# Mutating an antibody against a Piscinibacter antitoxin-domain protein

The target is an antitoxin Xre/MbcA/ParS-like toxin-binding domain-containing protein from Piscinibacter gummiphilus.

Target sequence: MLAQWSRPIILSKIDDRNERMTMRRRMMREIADLAYQLEADRLKAKRWLAGRQLPDFGHRTIVEVVCEGDGEQVLRQLEKHQRLI

Starting antibody Fv, numbered sequentially along each chain: VH: QVQLVQSGGEVKKPGASVKVSCKASGYTFTDSYISWVRQAPGQGLEWMGWINPKSGDTNYEQKFQGRVTMTTDTSTGTAYMELRSLTSDDTAVYYCARGDVVDGGGKYNLGMDVWGQGTTVTVSS VL: DIQLTQSPDSLAVSLGERATINCKSSQSLYNSKYKVNRLAWYQQKPGQPPKLLIYWNLLYDSGVPDRFSGSGSGTDFTLTISSLQAEDVAVYYCQQGYSTPLTFGGGTKVDIK

In silico complex, binder last:
């Protein structure tokens, strides 16, 4: 099976899903690292990461935003404001 | 610094009771649940129960129901676990641990992110 | 009650190589309200309390090295150490936070080969 030329649809869909999962984990890590950097109170940072409904993102949680592919926008807002949003 | 400091180790005879203290510092005590977890020598971790310091509500694992009492003193930020009618099977290290509950309906902790140093309880004849 | 089964019971991995630890739950741990799995991973070294690594199988606790990652969903979960370091020799536990009573897996001992 040649991944470049003739990869079956099922294998292609599995590869795409695995790649998205890897990208989501990386994005969650980047957001978490920045959150802990910006918020010295670890409990507040954890609560923010787990349950904050982001006003500027339609009140979606960070997990929802990242799963929908918009996690980089959260990073940009954190970097811009230098505080948890 | 967020910290949980437990009382010292104890040696008990079968049938006695033990009360272990867990002093919290560095955070608002009533914001998080306190779990008690034990570990017998060479064994895994066993959850005993938790207490909500804000309400005093408890949830005990079934095997400890009737033998355990978990309490808090919010004025000192201290949690307590009393285990009664001890047997040799209760020989273990007892840990207190902080676990948070997400506001807005998240009832389960975000993992136990701060642990006490452990209290060794030895039950022997 | 939710039972967690870890495998293997122990493994030996060469320095710099990948270590893979599996945790299987008797019930799905997926919470549809928060869209996460209520599973945590802990590291415990001899004579020390457990240390939280990952919660909700996705969220890293502060200061956890990026070589640790959680994957899987529903009933099947994996902790991966992408490049084992000497300080990673420990026993690793999964723990479900989906329902009381909270329960732990039996542990996986990781050693250097």
């Amino acid at each position: 099976m040649l991944a470049q030329w003739s990869r079956p649809i099922i294998l292609s869909k599995i590869d795409d899903r695995n790649e998205r999962m890897t990208m989501r984990r990386r994005m969650m890590r980047e957001i978490a690292d920045l959150a802990y950097q910006l918020e010295a109170d670890r409990l507040k940072a954890k609560r923010w990461l787990a349950g904050r409904q982001l006003p500027d993102f339609g009140h979606r949680t960070i997990v929802e935003v990242v799963c929908e592919g918009d996690g980089e926008q959260v990073l940009r807002q954190l970097e811009k404001h230098q505080r948890l949003i | 610094q967020v910290q949980l400091v437990q009382s010292g180790g104890e040696v008990k005879k079968p049938g006695a009771s033990v009360k272990v203290s867990c002093k919290a510092s560095g955070y608002t005590f009533t914001d998080s649940y306190i779990s008690w977890v034990r570990q017998a020598p060479g064994q895994g971790l066993e959850w005993m129960g938790w207490i909500n310091p804000k309400s005093g509500d408890t949830n005990y694992e079934q095997k400890f129901q009737g033998r355990v009492t978990m309490t808090t003193d919010t004025s000192t930020g201290t949690a307590y676990m009393e285990l009664r009618s001890l047997t040799s099977d209760d020989t273990a290290v007892y840990y207190c641990a902080r676990g948070d509950v997400v506001d807005g309906g998240g009832k389960y902790n975000l993992g136990m992110d701060v642990w006490g140093q452990g209290t060794t309880v030895t039950v022997s004849s | 009650d939710i039972q967690l089964t870890q495998s293997p019971d122990s493994l030996a991995v060469s320095l710099g190589e990948r270590a893979t630890i599996n945790c299987k739950s008797s019930q799905s741990l997926y919470n549809s309200k928060y869209k996460v799995n209520r599973l945590a991973w802990y590291q415990q070294k001899p004579g020390q309390p457990p240390k939280l690594l990952i919660y909700w199988n996705l969220l890293y606790d502060s200061g956890v090295p990026d070589r640790f990652s959680g994957s899987g969903s529903g009933t099947d979960f994996t902790l991966t150490i992408s490049s084992l370091q000497a300080e990673d020799v420990a026993v690793y536990y999964c723990q479900q936070g989906y329902s009381t009573p909270l329960t732990f897996g039996g542990g996986t001992k990781v050693d250097i080969k």

Every structure and mutation effect here is inferred from computer predictions, not measured.

## CDR-H3 and CDR-L2

Q: VH Asp113, in CDR-H3, forms salt bridges with target Arg42 and Lys46. How does Asp113 to Glu affect binding?

A: Predicted binding is essentially unchanged. Glu loses the Arg42 salt bridge but keeps the one to Lys46 and packs against both residues, so a longer acid seems acceptable. Asp stays.

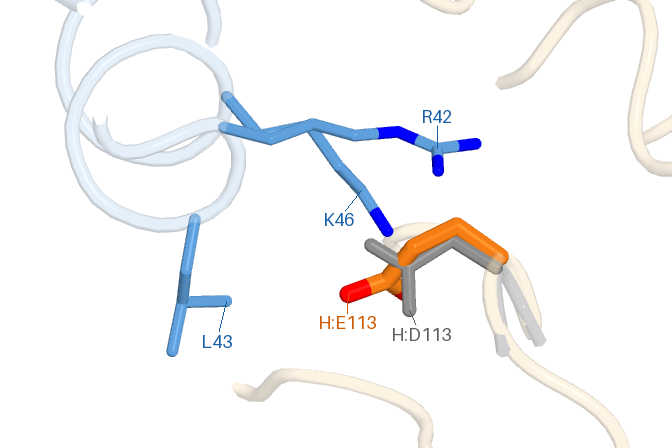
VH Asp113 to Glu, with the old side chain gray, the new one orange, and target Arg42, Leu43 and Lys46 blue. Each close-up shows one of several predicted models, with close polar atoms joined by dashes; the description keeps to bonds found in a majority of the models.

Q: VL Leu58, in CDR-L2, rests against target Met28 and Val63. What does Leu58 to Lys do to affinity?

A: It raises predicted affinity, and Lys58 enters the working design. Lys only grazes target Met28, Val63 and Cys67, while VL Asp66 now meets target Arg29. The loop may sit better without a hydrophobic residue here.

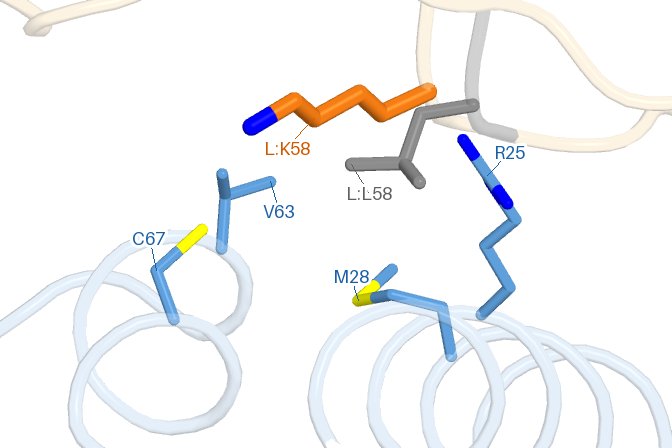
VL Leu58 to Lys, beside target Arg25, Met28, Val63 and Cys67.

Q: VH Asp113 pairs with target Arg42 and Lys46, and VL Tyr60 contacts target Arg29 and Tyr36. Is the binder improved by Asp113 to Gln with Tyr60 to Asp?

A: It appears not: predicted binding falls sharply, and the mutant has no reliable docked position. Losing the acid's salt bridges is a plausible cause, but either mutation could be responsible.

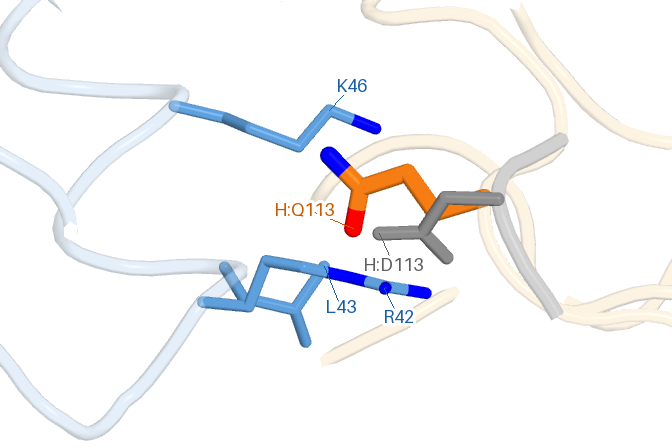
VH Asp113 to Gln, overlaid on the earlier pose with target Arg42, Leu43 and Lys46.

Q: VH Tyr108, in CDR-H3, just brushes target Arg47. True or false: Tyr108 to Gly, together with VH Asp113 to Thr, would favor binding?

A: False; it is predicted to strongly disfavor binding. The complex again cannot be placed with confidence. Both mutants that neutralize position 113 fare badly while Glu is tolerated, suggesting the charge matters, though each carries a second mutation.

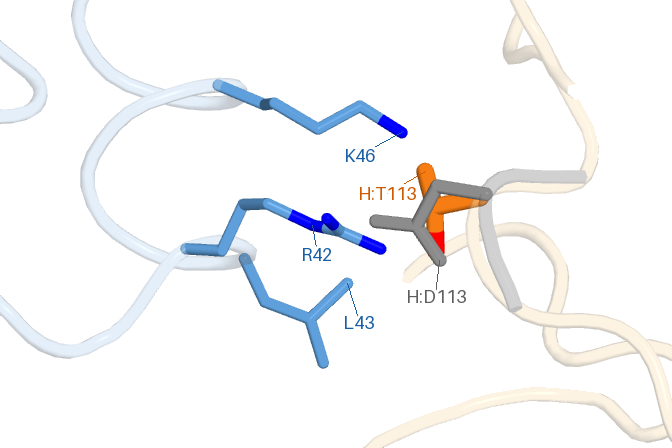
VH Asp113 to Thr, overlaid on the earlier pose with target Arg42, Leu43 and Lys46.

Q: VL Tyr60 leans on target Arg29 and makes a backbone hydrogen bond to target Tyr36. How does Tyr60 to Pro affect binding?

A: Modelled binding stays about level. Pro preserves both contacts and adds target Ala32, so the aromatic ring looks dispensable. The working design keeps Tyr for now.

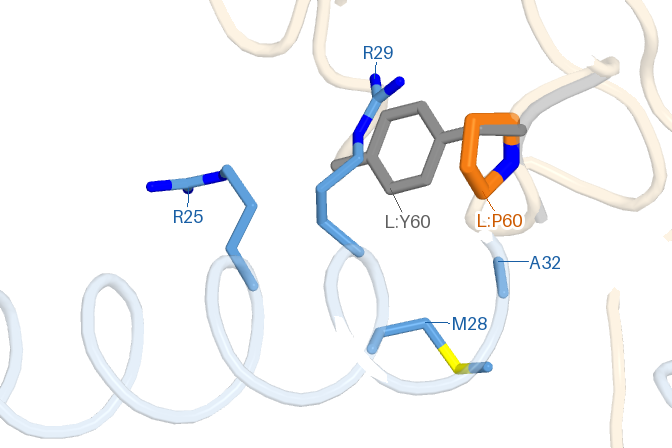
VL Tyr60 to Pro, near target Arg25, Met28, Arg29 and Ala32.

## Around target Lys46

Q: VL Tyr55, a framework residue, hydrogen-bonds to target Tyr36 and lies against target Lys46. What does Tyr55 to Thr do to affinity?

A: It lowers predicted affinity steeply. Thr scarcely reaches Lys46, the Tyr36 bond disappears, and VH Leu110 loses its backbone bond to Lys46. A hydroxyl on so short a side chain probably cannot replace the ring.

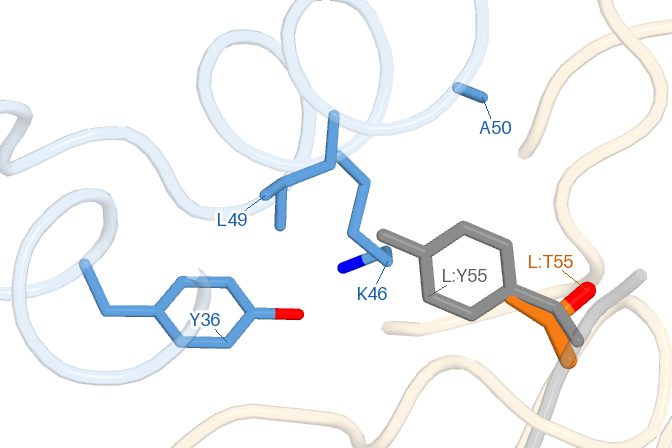
VL Tyr55 to Thr, facing target Tyr36, Lys46, Leu49 and Ala50.

Q: VH Gly111, in CDR-H3, lightly touches target Lys46, where VL Tyr55 also sits. Is the binder improved by Gly111 to Asp with Tyr55 to Trp?

A: It appears not; predicted binding worsens. Trp covers Lys46 and target Ala50 but lacks the Tyr36 bond, and Asp111 finds no lasting partner. The loss is milder than with Thr55, perhaps because a ring remains, though the two mutations cannot be separated.

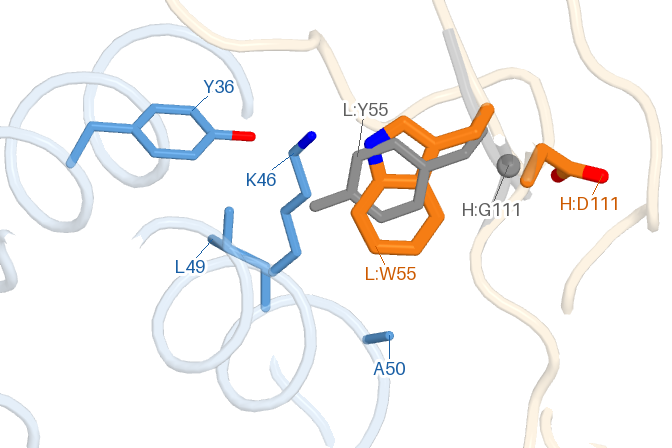
VL Tyr55 to Trp and VH Gly111 to Asp, with target Tyr36, Lys46, Leu49 and Ala50.

Q: True or false: at that same contact with target Tyr36 and Lys46, VL Tyr55 to Val would favor binding?

A: False; computed binding drops heavily. Like Thr, Val hardly meets Lys46, and the same backbone bond from VH Leu110 goes. Polar or greasy, a small side chain seems unable to fill this space. Tyr55 stays.

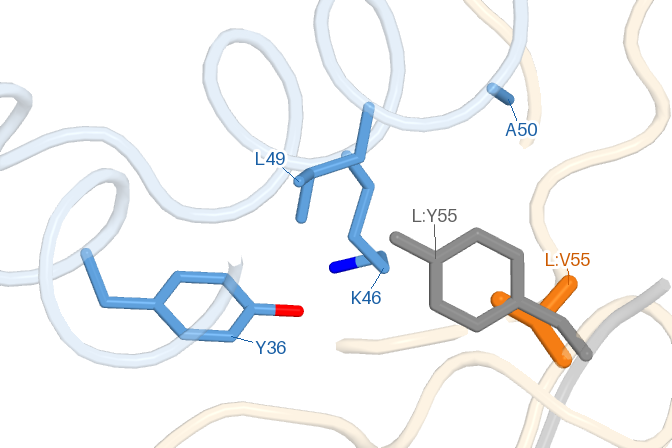
VL Tyr55 to Val, facing target Tyr36, Lys46, Leu49 and Ala50.

Q: VH Leu110, in CDR-H3, packs against target Lys46 and Arg47, with a backbone hydrogen bond to Lys46. How does Leu110 to Gln affect binding?

A: It is predicted to impair binding severely. Gln touches both residues but loses the hydrogen bond. Lysine and arginine have long hydrocarbon stems, which likely suit leucine better than a polar amide.

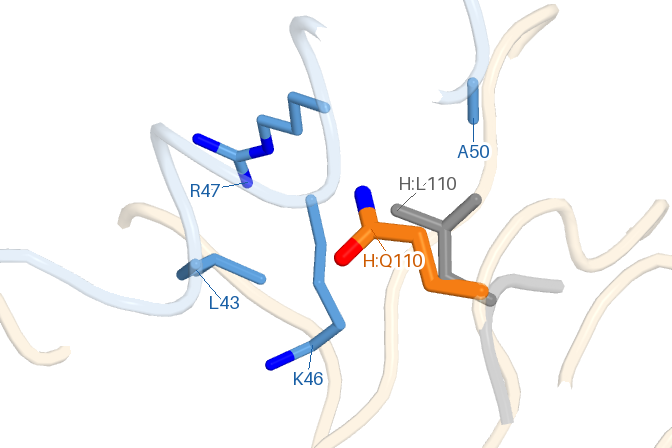
VH Leu110 to Gln, among target Leu43, Lys46, Arg47 and Ala50.

## The light-chain loops and their heavy-chain neighbors

Q: VL Arg38, in CDR-L1, has no consistent contact with the target. What does Arg38 to Ile do to affinity?

A: Predicted affinity rises, and Ile38 joins the working design. Ile makes no steady contact either, though VH Ser32 now meets target Leu43. The effect is probably indirect, perhaps through loop shape or less positive charge facing a basic surface.

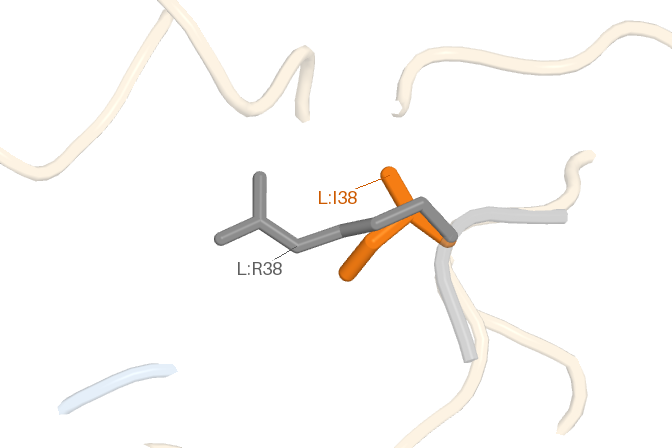
VL Arg38 to Ile, with no target residue near enough to show.

Q: VL Asp61, in CDR-L2, now only skims target Tyr36, Arg42 and Lys46. Is the binder improved by Asp61 to Ala?

A: It appears not; the predicted loss is large. Ala grazes only Tyr36, VH Asp113 loses its backbone bond to Arg42, and VH Ser32 leaves target Leu43. Despite its light touch, this polar side chain may help organize nearby contacts.

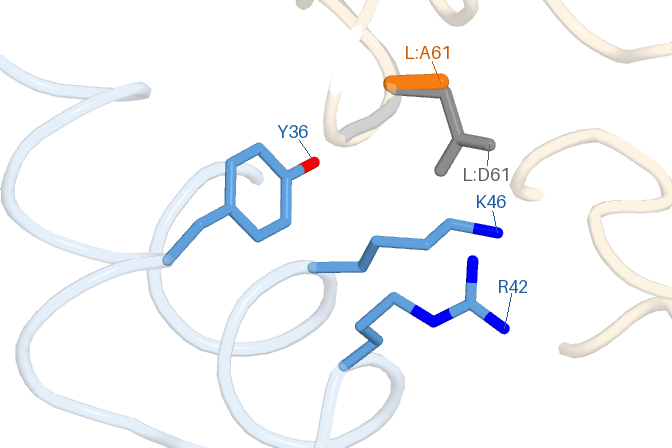
VL Asp61 to Ala, near target Tyr36, Arg42 and Lys46.

Q: VH Arg98, in CDR-H3, packs on target Leu43 close to the like-charged target Arg42, and VL Tyr34, in CDR-L1, covers target Gly51. True or false: Arg98 to Gly with Tyr34 to Gly would favor binding?

A: False; expected binding weakens. Gly98 loses contact with the target, and Gly34 barely reaches target Thr61. Lost packing or floppier loops may outweigh any relief from repulsion, but neither mutation is tested alone.

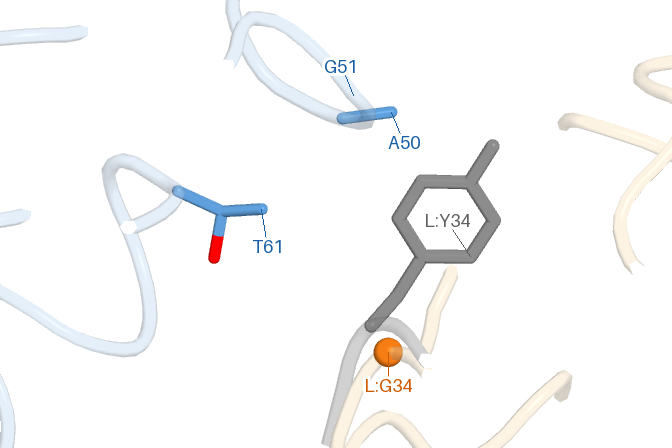
VL Tyr34 to Gly, near target Ala50, Gly51 and Thr61.

Q: VL Tyr60 contacts target Arg29 and Tyr36, while VL Tyr98, in CDR-L3, has no regular target partner. How does Tyr60 to Pro with Tyr98 to Ser affect binding?

A: The pair enhances predicted binding, and both enter the working design. Pro again adds target Ala32, VL Leu59 gains target Met28 and Val63, and VL Ser62 gains target Arg42. Ser98 makes no steady contact. Pro alone was neutral before Ile38 arrived, so the gain could come from Ser98 or from the combination.

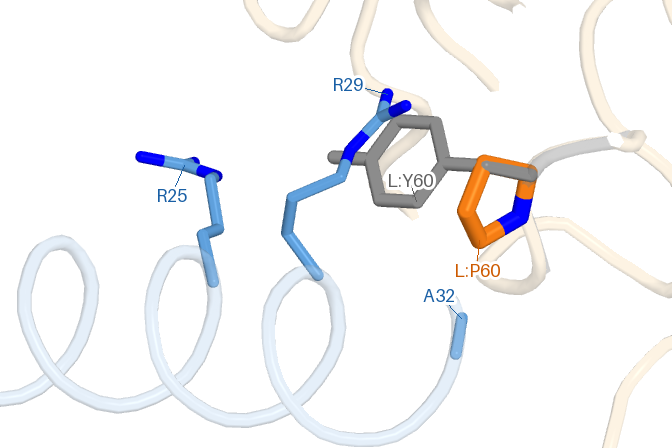
VL Tyr60 to Pro, beside target Arg25, Arg29 and Ala32.

Q: VL Asp61 still sits lightly against target Tyr36, Arg42 and Lys46. What does Asp61 to Asn do to affinity?

A: Nothing meaningful; predicted affinity holds steady, and Asp stays. Asn brushes Tyr36 and Lys46. Set beside the Ala mutant, this suggests that size and polarity matter more here than charge.

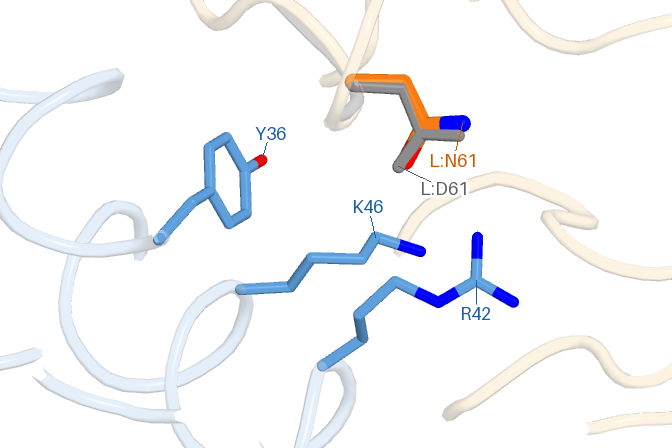
VL Asp61 to Asn, near target Tyr36, Arg42 and Lys46.

## CDR-H1

Q: VH Asp31 now lies near another acid, target Asp41. Is the binder improved by Asp31 to Asn?

A: It appears not; predicted binding hardly moves, and Asp stays. Asn removes the like-charge pairing and just grazes target Leu43 and Arg47, so that repulsion probably costs little.

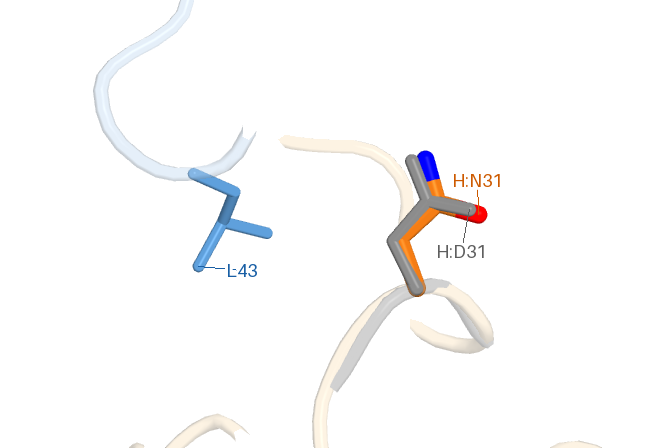
VH Asp31 to Asn, beside target Leu43.

## What this target wants

The best design carries four VL mutations: Arg38 to Ile, Leu58 to Lys, Tyr60 to Pro and Tyr98 to Ser. Its interface is confidently modelled, and its predicted binding is far better than at the start.

Final sequence: VH: QVQLVQSGGEVKKPGASVKVSCKASGYTFTDSYISWVRQAPGQGLEWMGWINPKSGDTNYEQKFQGRVTMTTDTSTGTAYMELRSLTSDDTAVYYCARGDVVDGGGKYNLGMDVWGQGTTVTVSS VL: DIQLTQSPDSLAVSLGERATINCKSSQSLYNSKYKVNILAWYQQKPGQPPKLLIYWNKLPDSGVPDRFSGSGSGTDFTLTISSLQAEDVAVYYCQQGSSTPLTFGGGTKVDIK

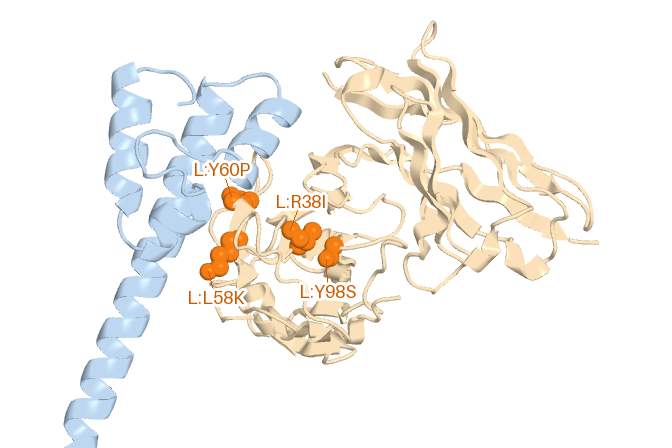
The final complex, with the target pale blue, the binder pale orange and mutated side chains as orange spheres.

The predictions favor a binder built around target Arg42, Lys46 and Arg47. That means an acid at VH 113, hydrophobic Leu at VH 110, Tyr at VL 55, and Asp or Asn at VL 61. Salt bridges from VH Asp100 to target Arg47 and from VL Lys35 to target Glu64 also feature, though neither is tested.

Around that core, the predictions favor Lys at VL 58, Ile at VL 38, and VL Pro60 together with Ser98, none of which adds a salt bridge of its own. They argue against shrinking VL Tyr55, trimming VL Asp61 to Ala or swapping VH Leu110 for polar Gln. Less certainly, since the mutations come in pairs, they also argue against neutralizing VH Asp113 or reducing VH Arg98 and VL Tyr34 to glycine.